The target is the insertion element IS150 protein InsJ-like helix-turn-helix domain-containing protein from Bacillaceae.

Target sequence: MVKFTLEQKINGVKQYLSGVEGHRIIAERIGVHSSVFLNWIKQYELHGNEAFLKRYTNYSVQYKLDVLNYMNDNGTSINETAAIFNIPSPSRVREWLKAFDSGGIDALLFHHVSLLY

Starting minibinder: MSERFLELAREAIERLRRRVTPRKRRLIRYALRYGREQPDPEEAYPFTKAGIAIALKVSGLPIEERDEIYEAVRESREALEEIIRRIEEVLA

Here is the predicted structure of the unmutated complex.
Amino acid sequence: MVKFTLEQKINGVKQYLSGVEGHRIIAERIGVHSSVFLNWIKQYELHGNEAFLKRYTNYSVQYKLDVLNYMNDNGTSINETAAIFNIPSPSRVREWLKAFDSGGIDALLFHHVSLLY
Amino acid sequence: MSERFLELAREAIERLRRRVTPRKRRLIRYALRYGREQPDPEEAYPFTKAGIAIALKVSGLPIEERDEIYEAVRESREALEEIIRRIEEVLA
């Protein structure tokens, strides 16, 4: 697992926003996958400096359900949904969707428990 | 609430009224509704903030000015409630 500091994420996004270099070049230089970096850009464009403030990441079952319901009701993509709700990794939303599709609410509960520290 | 916050809120709301599309209206309204339906303020905030964030981006305010609003609403429940009220009124 590679962790990036708040300062590293903001600096990378600001480099992109300067308009000089494309996202792939910047992502490669930082050492982050380009899809993850694109998500950082989308988060910052919506939430500004709050995009990368750490929060407790143990999402409740109700929160996961509400995010999935929002996505279904509005037809937002996984990546768009993650950006809208300031979720650092779109794969979290994808995992919640897969779990719910295969096992309903109980699957979201087990996924939640498995993320305990 | 500061005079600066009220100035930014007024400008954002005027821009939002002119710029919001049916899709963005729905995205904002649903996020704010999900926030209202949460009894715990800590669980409500992610949805409330999402609604505000979409509204402010649609308004076209520069990101630095949006950051000023975000800081104000993070530090003041009165500011948070005021911006939500104005957004909902425009989208009604």

Every structure and effect described here is a computer prediction, not a measurement.

Round 1 makes E42→V in the binder's third helix, where the glutamate has no steady contact with the target. The variant underperforms the starting design in silico by a wide margin, so the start remains the baseline. No reliable bound structure emerges, and the contacts do not explain why.

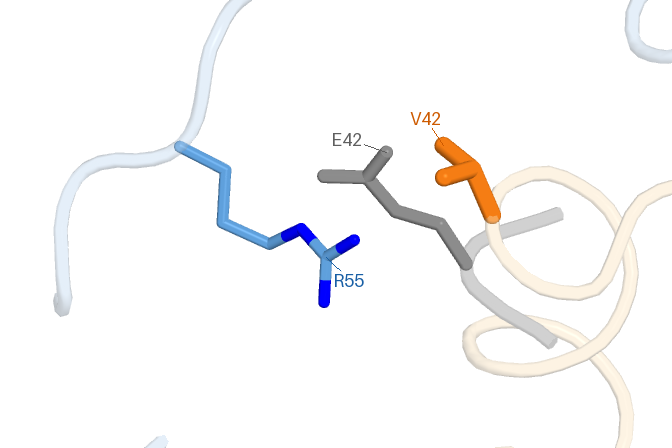
E42→V overlaid on the baseline pose near target R55, with the old side chain gray, the new one orange and target residues blue. Dashes in these pictures mark polar contacts in a single prediction; some don't hold up in repeat predictions, and the text doesn't count them.

Round 2 tries R23→I + I54→E + I63→Y. Binder R23 forms a salt bridge with target E80, I54 rests on target I84, and I63 lies against target Y44 and G48. The combination badly underperforms in silico and has no dependable pose. Removing a charge pair, putting a charge against a hydrophobic residue and enlarging a packed side chain could each be responsible.

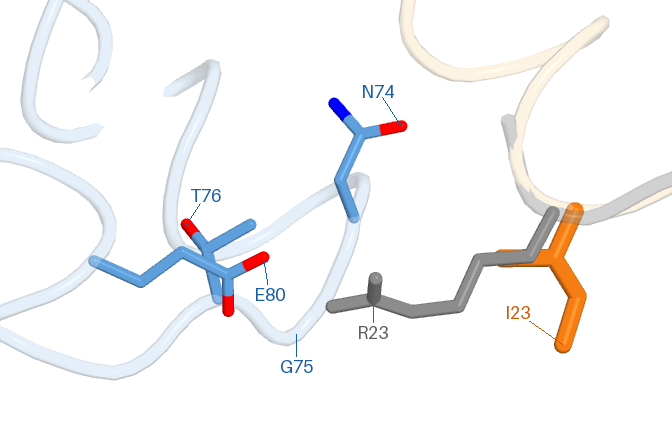
R23→I overlaid on the baseline pose, with target N74, T76 and E80.

Round 3 changes only the isoleucine that meets target I84, with I54→G. In silico, this falls far short of the baseline, and the binder cannot be placed with confidence. Glycine offers no side chain for packing and tends to destabilize helices, so both the contact and its supporting helix may suffer.

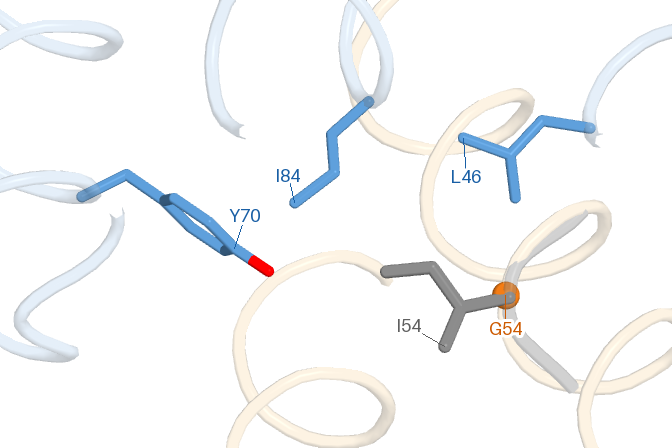
I54→G overlaid on the baseline pose, with target L46, Y70 and I84.

Round 4 tests L27→W in the second helix. The leucine packs against target Y70 and N74, while its backbone hydrogen-bonds to that tyrosine. Tryptophan underperforms in silico and leaves the pose uncertain. Its double ring is probably too bulky for the space.

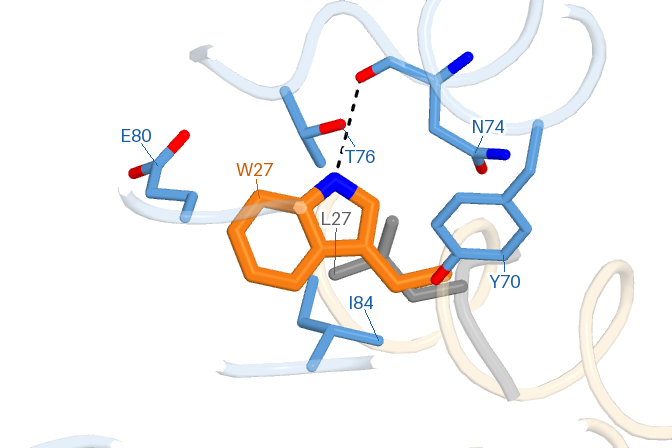
L27→W beside target Y70, N74, T76 and E80.

Round 5 brings D67→V to the fourth helix, where the aspartate sits against target N49 and hydrogen-bonds to both its backbone and its side chain. The result is a large drop in silico, with no convincing complex. Valine's side chain cannot form hydrogen bonds, which suggests that this site needs a polar group.

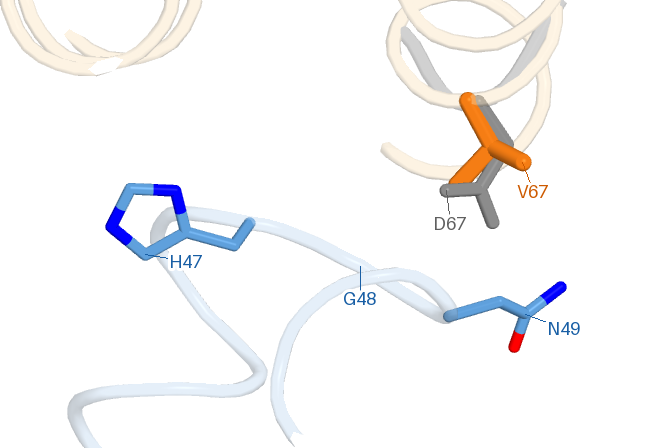
D67→V overlaid on the baseline pose, with target H47, G48 and N49.

Round 6 combines Q38→H + P46→S + K57→R + I83→F. Binder Q38 hydrogen-bonds to target D66, P46 touches target Y63, K57 leans on target L46, and I83 has no steady partner across the interface. Together they underperform severely in silico. With four changes and no trustworthy pose, the cause cannot be assigned.

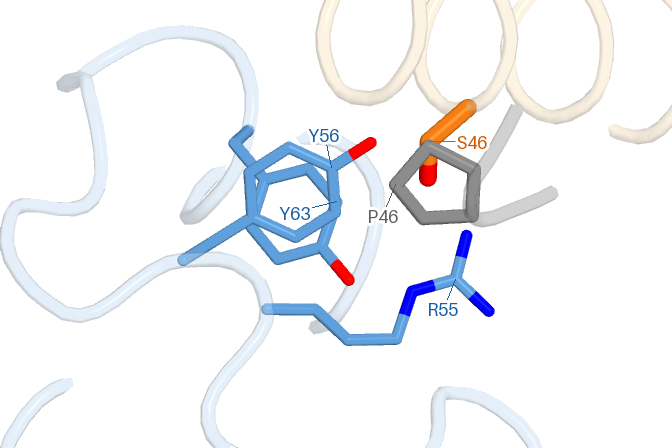
P46→S near target R55, Y56 and Y63.

Round 7 returns to the proline beside target Y63, with P46→R. This variant outperforms the start in silico and becomes the baseline. Arginine keeps the Y63 contact, binder E43 now hydrogen-bonds to target S60 and packs against Y63, and binder I63 reaches target E45. Replacing the rigid proline may let the beginning of the third helix settle closer to the target.

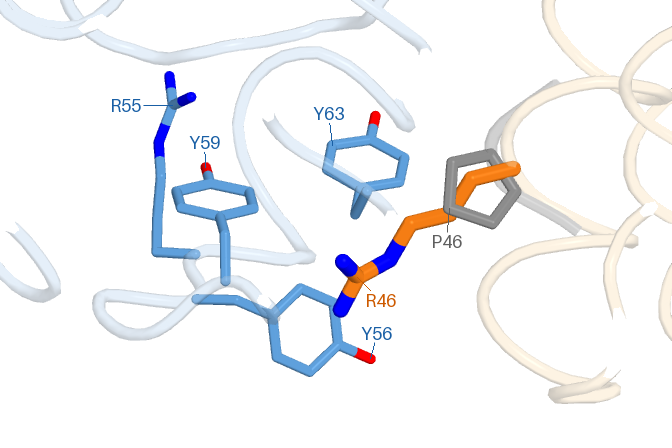
P46→R among target R55, Y56, Y59 and Y63.

Round 8 applies A31→V + K49→H + R66→K + R74→Y. Binder A31 grazes target Y70, K49 and R74 both form salt bridges with target E50, and R66 hydrogen-bonds to the backbone of target E45. The baseline far outperforms this set in silico, and no clear pose is found. Losing both positive partners of E50 is a plausible cause, though crowding at position 31 or the shorter reach of K66 could also matter.

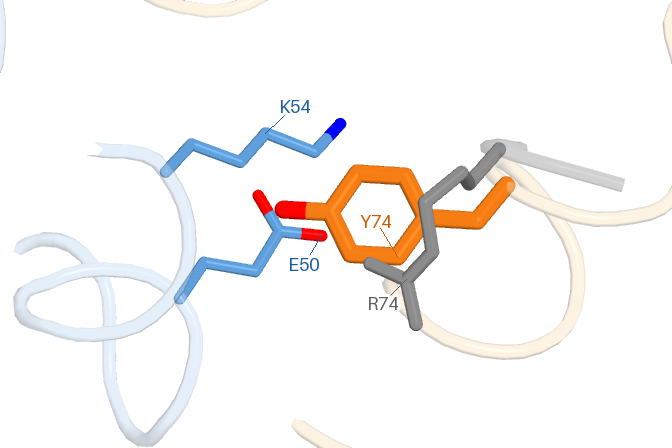
R74→Y overlaid on the baseline pose, with target E50 and K54.

Round 9 makes L27→I, reshaping the side chain that lies against target Y70 and N74. It underperforms in silico. Isoleucine retains the backbone hydrogen bond and the N74 contact but no longer packs against Y70, and binder I63 loses touch with target E45. Branching closer to the backbone seems to fit less well, even at the same size.

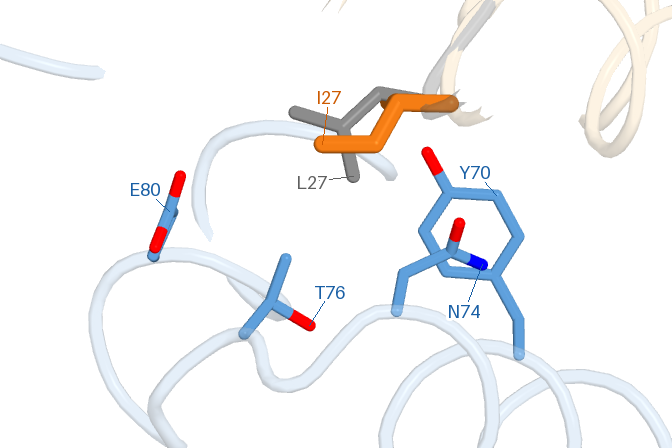
L27→I with target Y70, N74, T76 and E80.

Round 10 shortens the same leucine with L27→A. Again the baseline outperforms the variant in silico. Only the backbone hydrogen bond survives at this position, and the binder also loses R23's salt bridge with target E80 and A53's contact with target L46. Since larger, smaller and differently branched residues all do worse, leucine's particular shape appears to matter.

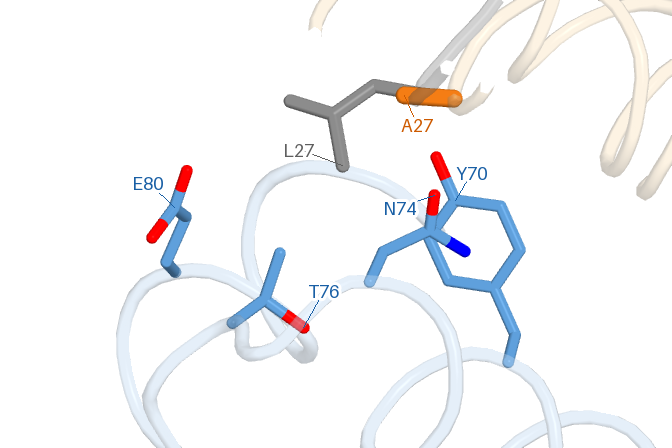
L27→A facing target Y70, N74, T76 and E80.

Round 11 introduces Q38→L in a binder loop, replacing the glutamine that hydrogen-bonds to target D66. Leucine outperforms it in silico and is carried forward. The new side chain packs against target Q62 and Y63, while binder Y34 loses its contact with D66. An exposed hydrogen bond competes with water, so trading it for nonpolar packing may be a net gain.

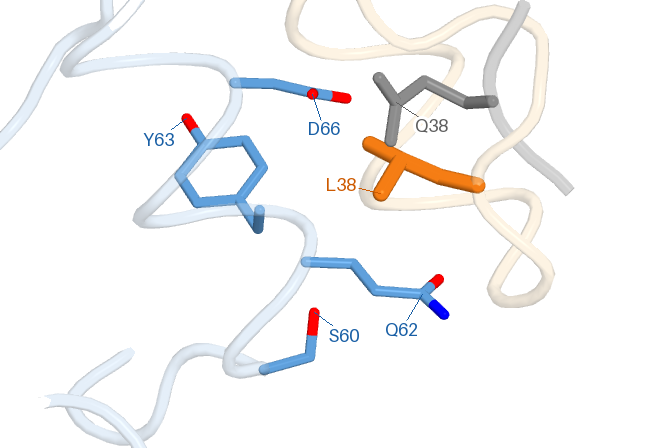
Q38→L near target S60, Q62, Y63 and D66.

Round 12 tries K49→H + L56→G + D67→N. Binder K49 pairs with target E50, L56 has no steady target contact, and D67 packs against target G48 and N49, hydrogen-bonding to the latter's backbone and side chain. The trio outperforms the baseline in silico, and all three mutations are kept.

H49 gives up the salt bridge but hydrogen-bonds to target H47 and packs against H47 and E50. N67 keeps the packing and the backbone bond, while G56 stays out of contact. Binder R46 and R66 gain hydrogen bonds to the backbones of target Y56 and L46, respectively, and I63 loses target E45. No single mutation can be credited, but histidine at 49 is evidently tolerated here, with R74 still available for E50.

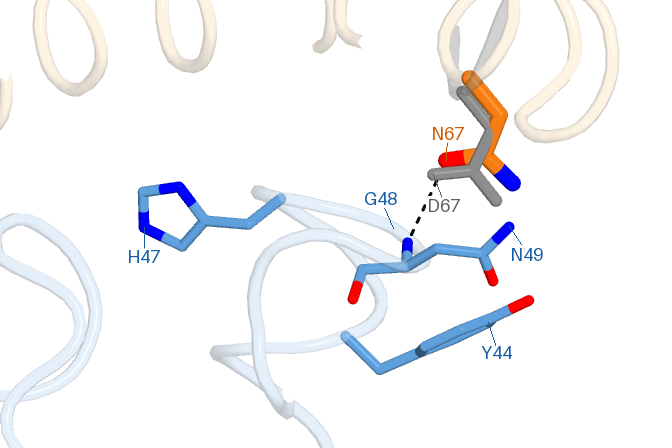
D67→N with target Y44, H47, G48 and N49.

Round 13 makes R66→L, replacing an arginine that hydrogen-bonds to the backbones of target E45 and L46. In silico, the mutation underperforms. Leucine finds no steady contact, and binder Y70 loses its bond to the L46 backbone, although N67 gains one to target Y44. Arginine's long reach and hydrogen-bond donors probably suit the carbonyls at the end of this target helix.

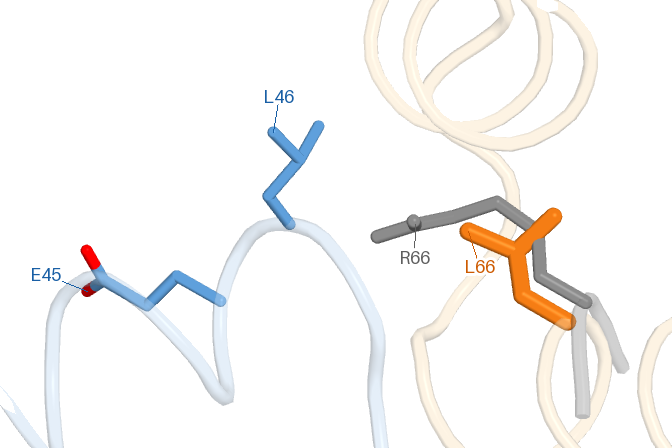
R66→L opposite target E45 and L46.

Round 14 tests M1→P + Y34→K + I84→V. Of these binder residues, only Y34 steadily touches the target, packing against N69 and Y70 and hydrogen-bonding to D73. The variant roughly matches the baseline in silico and is not adopted. K34 instead packs against target D66 and forms a salt bridge with it, and binder Y30 picks up a bond to D73. However, binder L38 loses both its contacts and N67 loses target G48, so gains and losses may cancel.

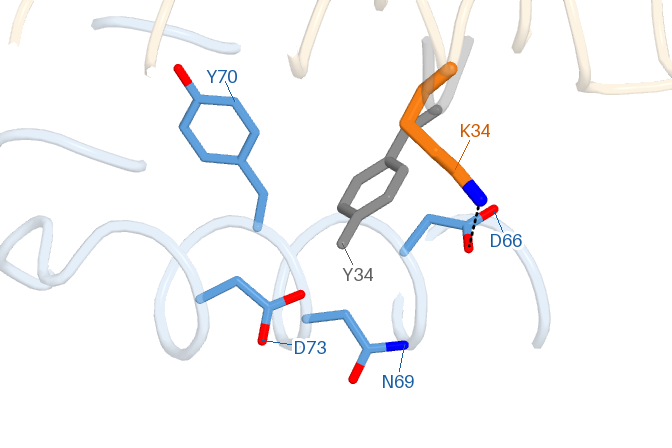
Y34→K among target D66, N69, Y70 and D73.

Round 15 makes A31→Y, where the alanine only brushes target Y70. Tyrosine underperforms heavily in silico and yields no reliable pose. A light contact need not mean spare room: this position probably lies too close to the target for a large side chain, which would also fit the valine in round 8.

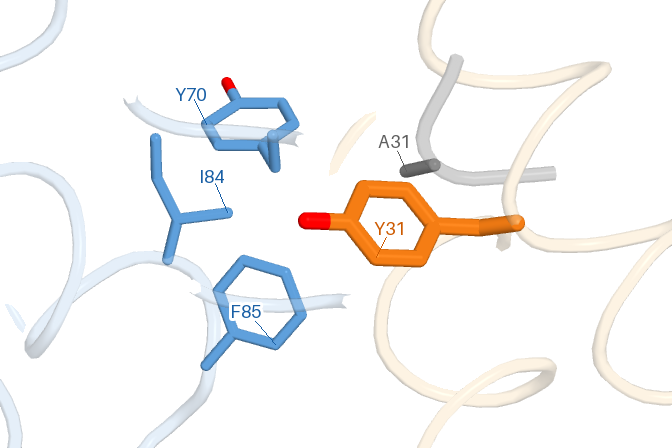
A31→Y beside target Y70, I84 and F85.

Round 16 combines R46→P + N67→D + Y70→F. Binder R46 packs against target Y63 and bonds to the Y56 backbone, despite the nearby positive charge of target R55. N67 contacts target G48 and N49, and binder Y70 bonds to the backbone of target L46 while resting on H47. The set falls far behind in silico, without a settled pose. It undoes round 7, reverses part of round 12 and removes the tyrosine's hydroxyl, and any of these may contribute.

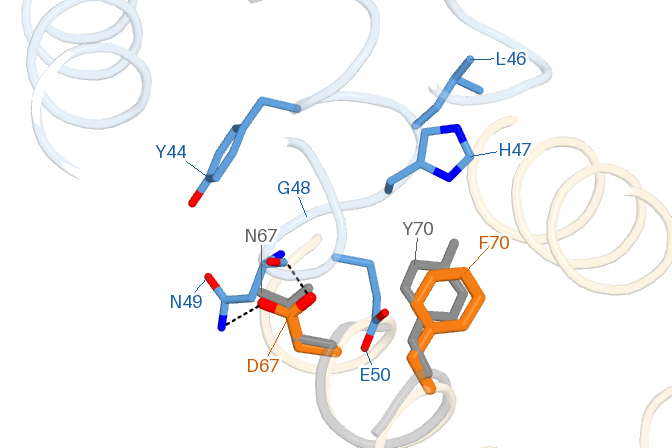
N67→D and Y70→F with target Y44, L46, H47, G48, N49 and E50.

Round 17 applies R26→L + L38→E + R74→Q. Binder R26 only skims target D73 and N74, L38 packs against target Q62 and Y63, and R74 touches target L53 and forms a salt bridge with E50. This variant greatly underperforms in silico, and its placement is unresolved. All three mutations make the binder more negative near acidic target residues, a likely but unproven source of the loss.

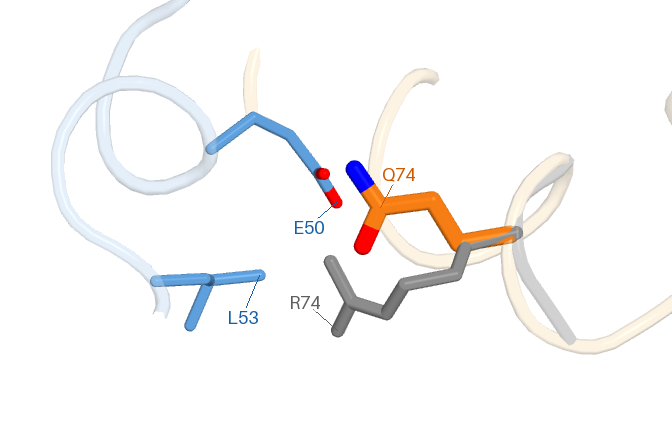
R74→Q overlaid on the baseline pose, with target E50 and L53.

Round 18 tries Y30→N + Y34→K + T48→Y + E71→R. Binder Y30 lies against target Y70 and D73, Y34 contacts target N69, Y70 and D73, and neither T48 nor E71 has a steady target partner. The combination outperforms the baseline in silico and replaces it.

N30 packs against target Y70 and hydrogen-bonds to N74, K34 again pairs with target D66, R71 lightly touches target E50, and Y48 makes no steady contact. Binder F47 gains packing against target Y70, while L38 loses its contacts and R46 its backbone bond. The added positive charge may suit this acidic surface, but Y34→K was also present in the neutral round 14, so its salt bridge may not be the whole explanation.

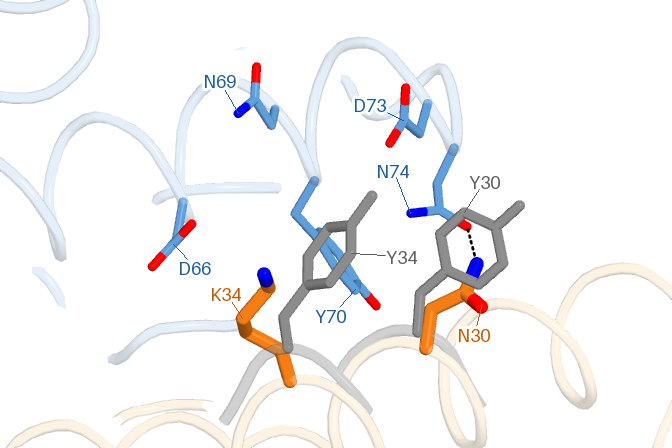
Y34→K and Y30→N with target D66, N69, Y70, D73 and N74.

This design is the best overall. It far outperforms the start in silico, with a confidently predicted interface, and carries Y30→N + Y34→K + Q38→L + P46→R + T48→Y + K49→H + L56→G + D67→N + E71→R.

Final sequence: MSERFLELAREAIERLRRRVTPRKRRLIRNALRKGRELPDPEEAYRFYHAGIAIAGKVSGLPIEERNEIYRAVRESREALEEIIRRIEEVLA

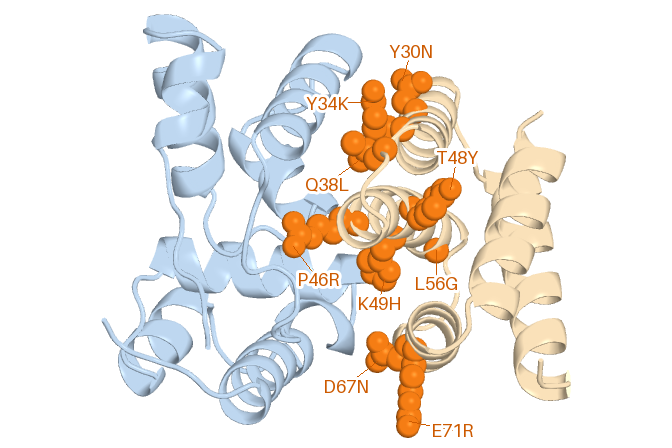
The final complex, with the target pale blue, the binder pale orange and side chains that differ from the start as orange spheres.

The predictions favor a binder with a closely fitted nonpolar center. Binder F47 lies against target Y63, D66, V67, Y70 and F85, while A50 and I54 cover target I84 and A53 meets target L46. Beside target Y70, the preference is for leucine at binder position 27 and a small residue at 31. Arginine is favored over proline at 46, where it ends up against target Y56, Y59 and Y63. Leucine at 38 helps when introduced, though its contacts do not persist.

Around that center, the models favor positive side chains facing the target's acids: R23 at E80, K34 at D66 and R74 at E50, although none is tested alone. Binder R66, N67 and Y70 supply hydrogen bonds to the target backbone at E45, N49 and L46, and H49 bonds to target H47.

The predictions argue against putting purely nonpolar residues at binder positions 66 or 67, crowding 27 or 31, and trimming 27 or 54. Stripping positive charge from around target E50 also looks unfavorable, as does valine in place of E42, a reminder that a residue without a steady contact is not necessarily free to change.